# Editing a nanobody against a Bacteroidales tetratricopeptide repeat protein

A glutamate near the end of a helix, flanked by a methionine and a leucine, is the landmark of this site. It belongs to a tetratricopeptide repeat protein from Bacteroidales, and the sequence used may be just one domain of that protein. The binder was a 121-residue nanobody (VHH). All structures and effects described here came from computation, with no experiment behind them.

Target sequence: METIRQLINDNKTDEALRLLNEYIKKNASDDEAFYLRGNVYRKMGDIRQALNNYLTAMELNPDSPAQTAYNAQIKILDFYNKDMFNH

Starting nanobody: QVQLVESGGGLVQAGGSLRLSCTASGYTLGGNSQAWYRQAPGKERELVAAILLSGSIVYADSVKGRFTISRDNTKNTVSLQMDSLKPEDTAVYYCNAQQLLSRPFGLQPFWGQGTQVTVSS

Predicted structure:
Amino acid sequence: METIRQLINDNKTDEALRLLNEYIKKNASDDEAFYLRGNVYRKMGDIRQALNNYLTAMELNPDSPAQTAYNAQIKILDFYNKDMFNH
Amino acid sequence: QVQLVESGGGLVQAGGSLRLSCTASGYTLGGNSQAWYRQAPGKERELVAAILLSGSIVYADSVKGRFTISRDNTKNTVSLQMDSLKPEDTAVYYCNAQQLLSRPFGLQPFWGQGTQVTVSS
Repeated sequence: METIRQLINDNKTDEALRLLNEYIKKNASDDEAFYLRGNVYRKMGDIRQALNNYLTAMELNPDSPAQTAYNAQIKILDFYNKDMFNH
Repeated sequence: QVQLVESGGGLVQAGGSLRLSCTASGYTLGGNSQAWYRQAPGKERELVAAILLSGSIVYADSVKGRFTISRDNTKNTVSLQMDSLKPEDTAVYYCNAQQLLSRPFGLQPFWGQGTQVTVSS
């Protein structure tokens, strides 16, 4: 994981993604791995895959920082604000 | 309003089996995500198994091949079949369900009271 974080920090997103994909095959319950893969997809501009990965991270860990990251992306996408419809 | 009630815990000898059940009220399990977590004394709570929103099922490595998570939407029940139990599986097991929120967007967790599983050697 530390090597993957360093690759993300260095903007080596293709290599980071490939390592994350292999890691997740072996560690499918690791919420941080999905959070990091969401961050990689976000840097690559693939917002749909970023959101899918953040959602998985939240499902695996309710305390994941992915919830904040998800909300930030939704705001950017100018998604309809559900505040108007109160739940 | 949302209530999750676990049952099926108890004392069992190593190599034995238990089936945990979690029945929801005020909340429909189908189309949502659920999980089983466990916490042993002095340890952090850990994921055991989950049914994701996609329908995919995930297991912790320590239980893979021994535990099976399933959901019965007609009974609004999620279950955990635990086979080949080991003393290391001794913990309080918690049912978790998550509700989609719209402000802010996210998943709101709901937890059951927990059920004790004790595996003797």

Residues are numbered sequentially along each chain, without an antibody numbering scheme. Each variant was made from the running best and compared with it.

## L100R

The first edit replaced a CDR3 leucine with arginine. The starting nanobody could not be placed reliably on the target, so L100 had no contacts to describe. The variant ranked better and became the running best. R100 made no consistent contact with the target, so no direct interaction explains the gain.

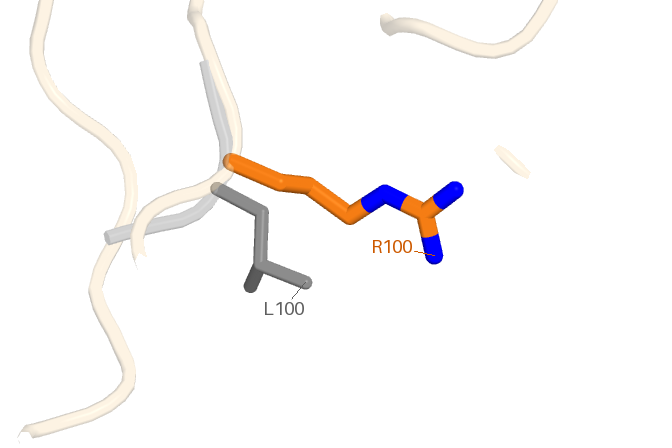
L100R has no target residue near enough to draw; in the close-ups, the old side chain is gray, the new one orange and target residues blue. In every panel, a dashed line is a polar contact in that particular model; the text goes by what most predictions agree on, which may be fewer bonds.

## S33H

S33 in CDR1 rested against the target's E59. Changing it to histidine was predicted to be harmful, and the edit was dropped. H33 still touched E59 and added a hydrogen bond to its backbone. However, the nanobody's Q98 lost its hydrogen bond to the backbone of target M58, and the backbone of L107 lost its bond to target Q67. The larger ring may have displaced CDR3, costing more than the new bond returned.

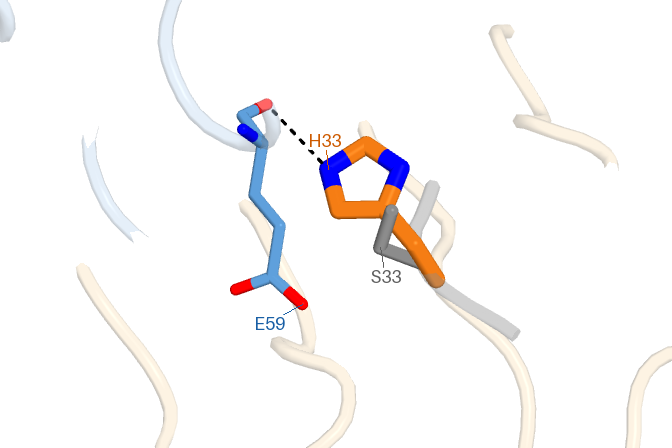
S33H beside target E59.

## L52R/F105V

L52 in CDR2 lay against target E59. F105 in CDR3 contacted target L55, M58 and Y70, while its backbone hydrogen-bonded to N71. This variant was a far poorer predicted binder and was discarded. It had no reliable binding geometry. Arginine near a glutamate looks attractive, and valine gives up much of an aromatic ring's surface, but the effects of the two edits could not be separated.

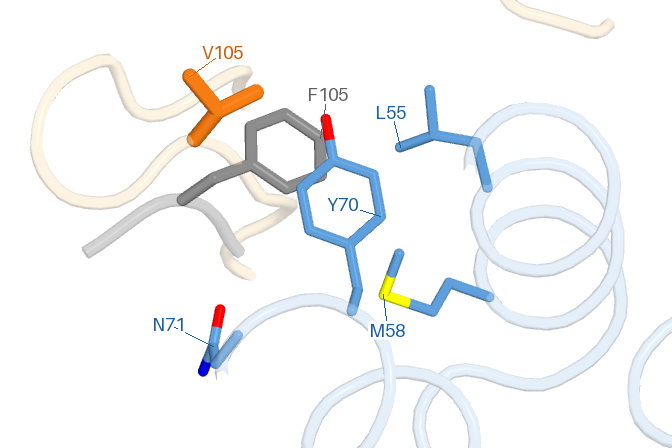
F105V with target L55, M58, Y70 and N71.

## L53F/F105Q

L53 in CDR2 touched target L55 and E59 and made a backbone hydrogen bond to E59, while F105 sat against target L55, M58 and Y70, its backbone bonded to N71. Predicted binding was essentially unchanged, and the running best stayed as it was.

F53 kept the leucine's contacts, but Q105 traded those of the phenylalanine for target I74. The nanobody's S33 gained a hydrogen bond to target E59, while Q98 lost its bond to that residue's backbone. L107 lost both its contact with target E59 and its bond to Q67. Gains and losses may have cancelled.

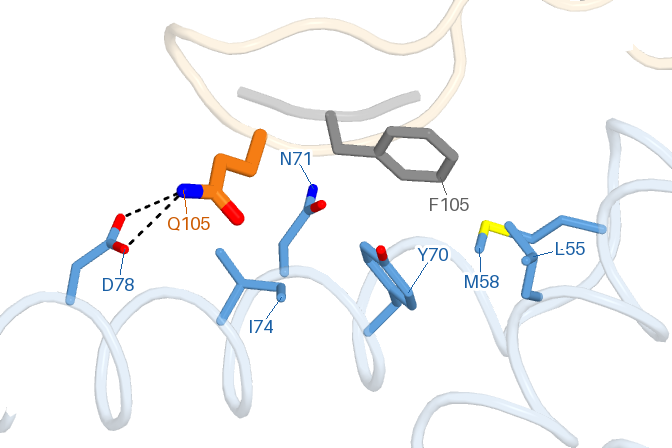
F105Q with target L55, M58, Y70, N71, I74 and D78.

## S33H/Y59Q

This variant changed S33, which touched target E59, along with Y59 in the nanobody's CDR2, which only grazed target S29. It ranked worse and was not kept. The model gave no dependable placement. S33H had already been disfavored alone, so the result says little about Y59Q.

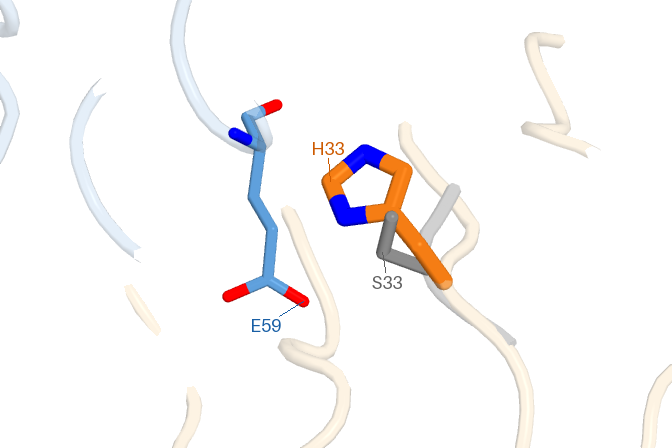
S33H next to target E59.

## L107W

L107 in CDR3 nestled against target M58 and E59, with its backbone hydrogen-bonded to Q67. The calculation disfavored tryptophan here, so leucine stayed. No convincing complex was modelled. The broad, rigid indole probably did not fit the space that leucine occupied.

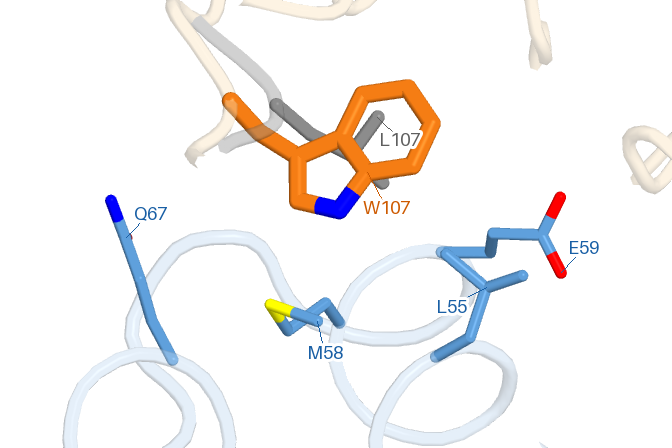
L107W with target L55, M58, E59 and Q67.

## V58R

V58 in the nanobody's CDR2 touched target A28, S29 and L60. With arginine in its place, predicted binding was reduced, and the edit was dropped. The variant's position on the target was uncertain. A long, charged side chain plausibly suited this small, partly nonpolar patch less well than valine did.

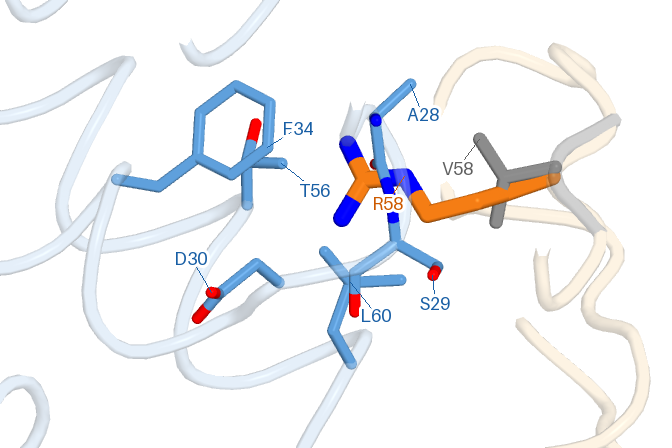
V58R laid onto the earlier design's pose, with target A28, S29, D30, F34, T56 and L60.

## L53M/F105Y

L53 touched target L55 and E59, with a backbone bond to E59, and F105 contacted target L55, M58 and Y70, with a backbone bond to N71. The pair of edits was favored by the calculation, and both entered the running best.

M53 kept the contact and backbone bond with target E59 but no longer touched L55. Y105 held on to target Y70 and the N71 bond, exchanged L55 and M58 for I74 and D78, and hydrogen-bonded to D78. Tyrosine offers a ring for packing and a hydroxyl that can donate to a carboxylate. That is a plausible source of the gain, although neither edit was tested alone.

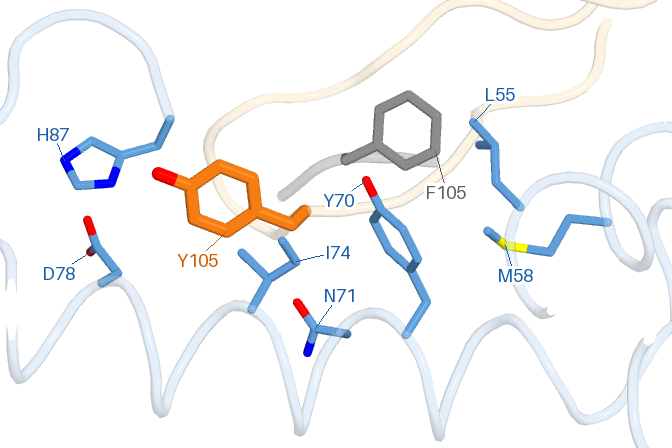
F105Y with target L55, M58, Y70, N71, I74, D78 and H87.

## V58M/Q98H

The nanobody's V58 contacted target S29 and L60. Q98 in CDR3 hydrogen-bonded to the backbone of target M58 and leaned on P62. The variant ranked far worse and was rejected. It could not be placed with confidence. Histidine may have lacked the reach and flexibility for the glutamine's bond, or methionine may have crowded the valine's patch.

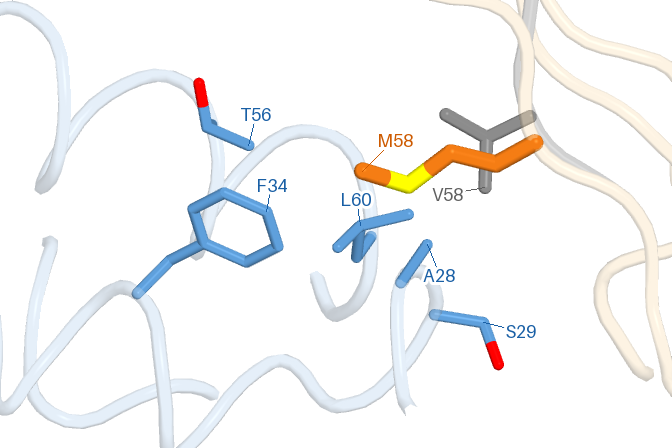
V58M with target A28, S29, F34, T56 and L60.

## L107Q

In the running best, L107 lay against target L55, M58 and E59 and kept its backbone bond to Q67. Glutamine was predicted to be very harmful and was not adopted. No reliable interface emerged. Glutamine is close to leucine in size, so the likely problem was a polar amide against the nonpolar side chains of target L55 and M58.

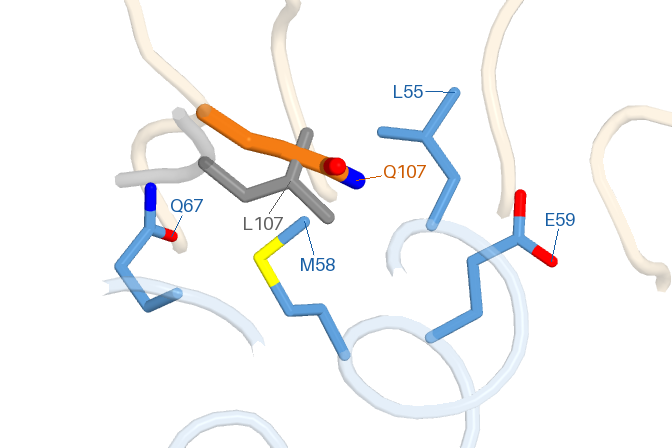
L107Q with target L55, M58, E59 and Q67.

## L107F/P109L

Both edits fell in CDR3, where L107 covered target L55, M58 and E59, with a backbone bond to Q67, and P109 touched target P62. Predicted binding was greatly reduced, and the running best stood. The model found no trustworthy arrangement. Together with the tryptophan result, this suggests that position 107 has little room for an aromatic ring, but P109L could also have been responsible.

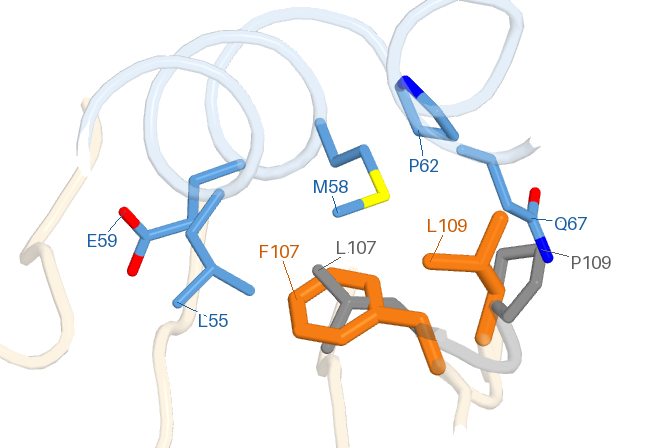
L107F and P109L with target L55, M58, E59, P62 and Q67.

## T28I/Q34N

Neither T28 nor Q34, both in CDR1, had a persistent contact with the target. The calculation disfavored the variant, so both edits were dropped. The new residues also stayed clear of the target, and the nanobody's Y105 even gained packing against target N71. The contacts do not account for the loss.

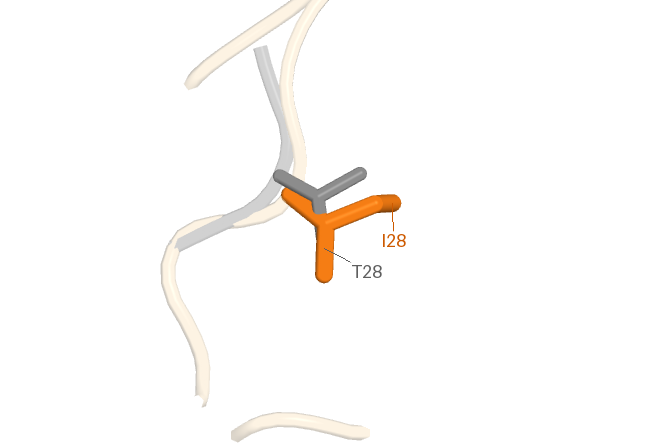
T28I, with no target residue near enough to draw.

## Y105N

Y105 lay along target Y70, I74 and D78, hydrogen-bonding to D78 and, through its backbone, to N71. Asparagine made a much poorer predicted binder, and tyrosine was retained. N105 kept target Y70, I74 and the N71 bond but lost D78 entirely. The short side chain presumably could not reach the aspartate and covered less of the helix. This isolated edit supports a real role for the tyrosine in the modelled interface.

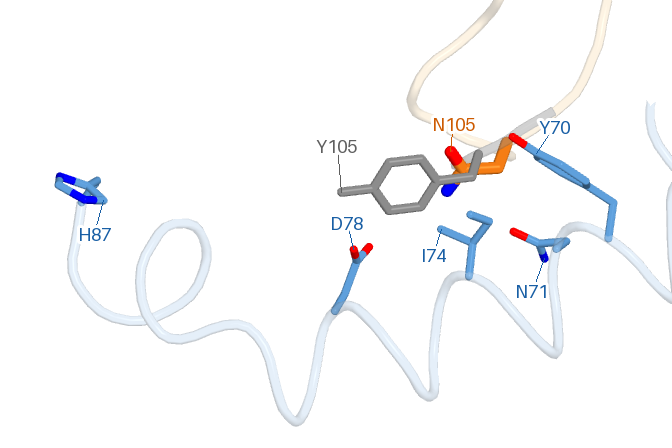
Y105N with target Y70, N71, I74, D78 and H87.

## L52S/R100N

L52 rested on target E59, and R100 by this point brushed target L55 and Y70. The variant ranked far worse and was set aside. Its binding geometry was unresolved. Serine removed most of the leucine's packing surface and asparagine removed the arginine's length and charge, so either edit may have mattered.

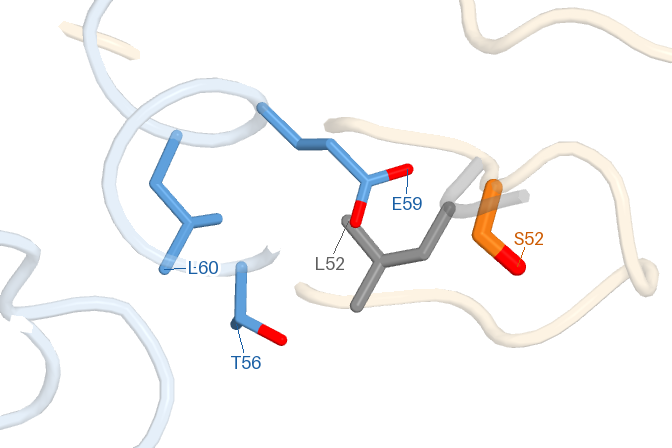
L52S laid onto the earlier design's pose, with target T56, E59 and L60.

## Y59S/Y105N

The nanobody's Y59 made only glancing contact with target S29, whereas Y105 engaged target Y70, N71, I74 and D78. The calculation strongly disfavored this pair, and neither edit was kept. The variant had no dependable placement. Y105N alone had caused a large drop, so the effect of Y59S remained unknown.

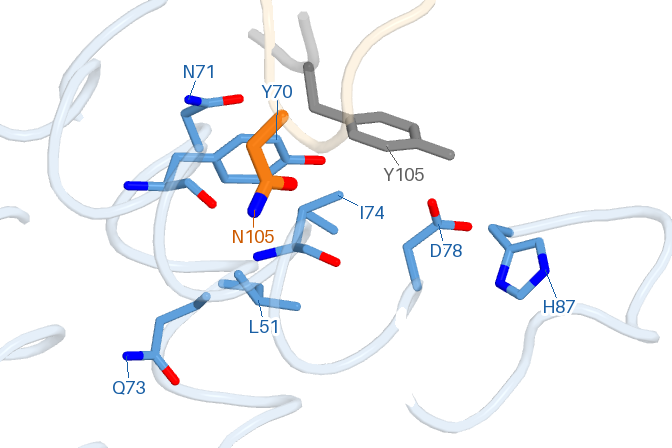
Y105N laid onto the earlier design's pose, with target L51, Y70, N71, Q73, I74, D78 and H87.

## L52Y

Here L52, which sat against target E59, was changed on its own. Predicted binding was sharply reduced with tyrosine, so leucine remained. No credible complex was obtained. Every variant that replaced this leucine, whether with arginine, serine or tyrosine, ranked far worse. That suggests a need for a medium-sized aliphatic side chain, though only tyrosine was tested alone.

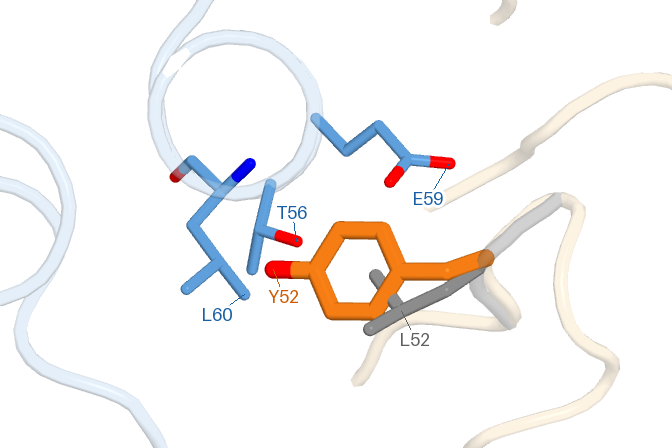
L52Y laid onto the earlier design's pose, with target T56, E59 and L60.

## Q99R/Q108E

Q99 and Q108 in CDR3 had no lasting contact with the target. Together, the edits were predicted to be helpful, and the variant became the running best. Neither R99 nor E108 made a steady contact either. Opposite charges on the two sides of CDR3 might have stabilized the loop, but the target contacts offer no explanation.

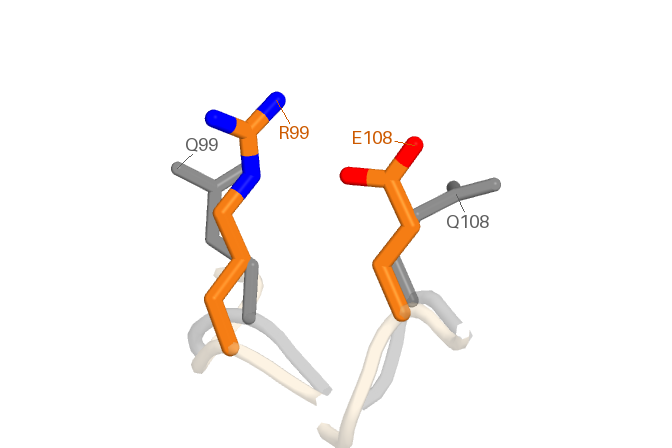
Q99R and Q108E, with no target residue near enough to draw.

## G30E/P109A

G30 in CDR1 had no regular contact with the target, and P109 in CDR3 touched target P62. The variant was a better predicted binder, and both edits were carried forward. E30 stayed off the target and A109 kept the P62 contact, while the nanobody's framework residue R45 gained a salt bridge to target D63. A small shift in loop shape or orientation may have allowed that pairing, but neither edit can be credited individually.

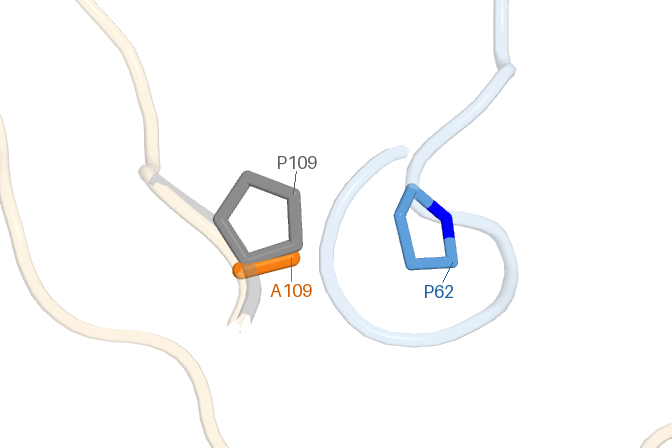
P109A beside target P62.

## The resulting design

The overall best carried G30E/L53M/Q99R/L100R/F105Y/Q108E/P109A. It ranked far better than the starting nanobody and had a confidently predicted interface.

Final nanobody: QVQLVESGGGLVQAGGSLRLSCTASGYTLEGNSQAWYRQAPGKERELVAAILMSGSIVYADSVKGRFTISRDNTKNTVSLQMDSLKPEDTAVYYCNAQRRLSRPYGLEAFWGQGTQVTVSS

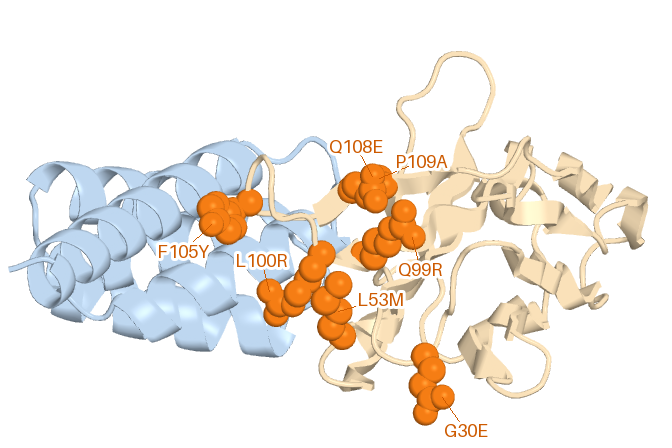
The whole final complex, with the target pale blue, the nanobody pale orange and the side chains that differ from the start as orange spheres.

## What this target wants from a binder

The predictions favored close coverage of the helix end around target E59. The nanobody's S33, L52, M53 and L107 all touched that glutamate, and the backbone of M53 hydrogen-bonded to it. Q98 bonded to the backbone of target M58 and E59. The preferred side chains were a small serine at 33 and leucines at 52 and 107, with L107 also covering target L55 and M58.

On the neighboring helix, the calculation favored tyrosine at nanobody position 105. It packed along target Y70, N71 and I74 and hydrogen-bonded to D78, while its backbone bonded to Q67 and N71. In the final model, the nanobody's R100 also hydrogen-bonded to target Y70, P104 touched target N71, and the backbone of L107 bonded to target Q67.

Framework residues helped complete the modelled interface. The nanobody's Y37 bonded to the backbone of target L60, whose side chain met L47 and the CDR2 residue V58. Target P62 was contacted by Q98, A109 and W111, and target D63 paired with R45.

The predictions argued against histidine at nanobody position 33, tyrosine at 52, arginine at 58, asparagine at 105, and tryptophan or glutamine at 107. They favored keeping the compact side chains that already fitted, extending a hydrogen-bonding aromatic toward target D78, and also exploring loop positions that make no steady contact with the target.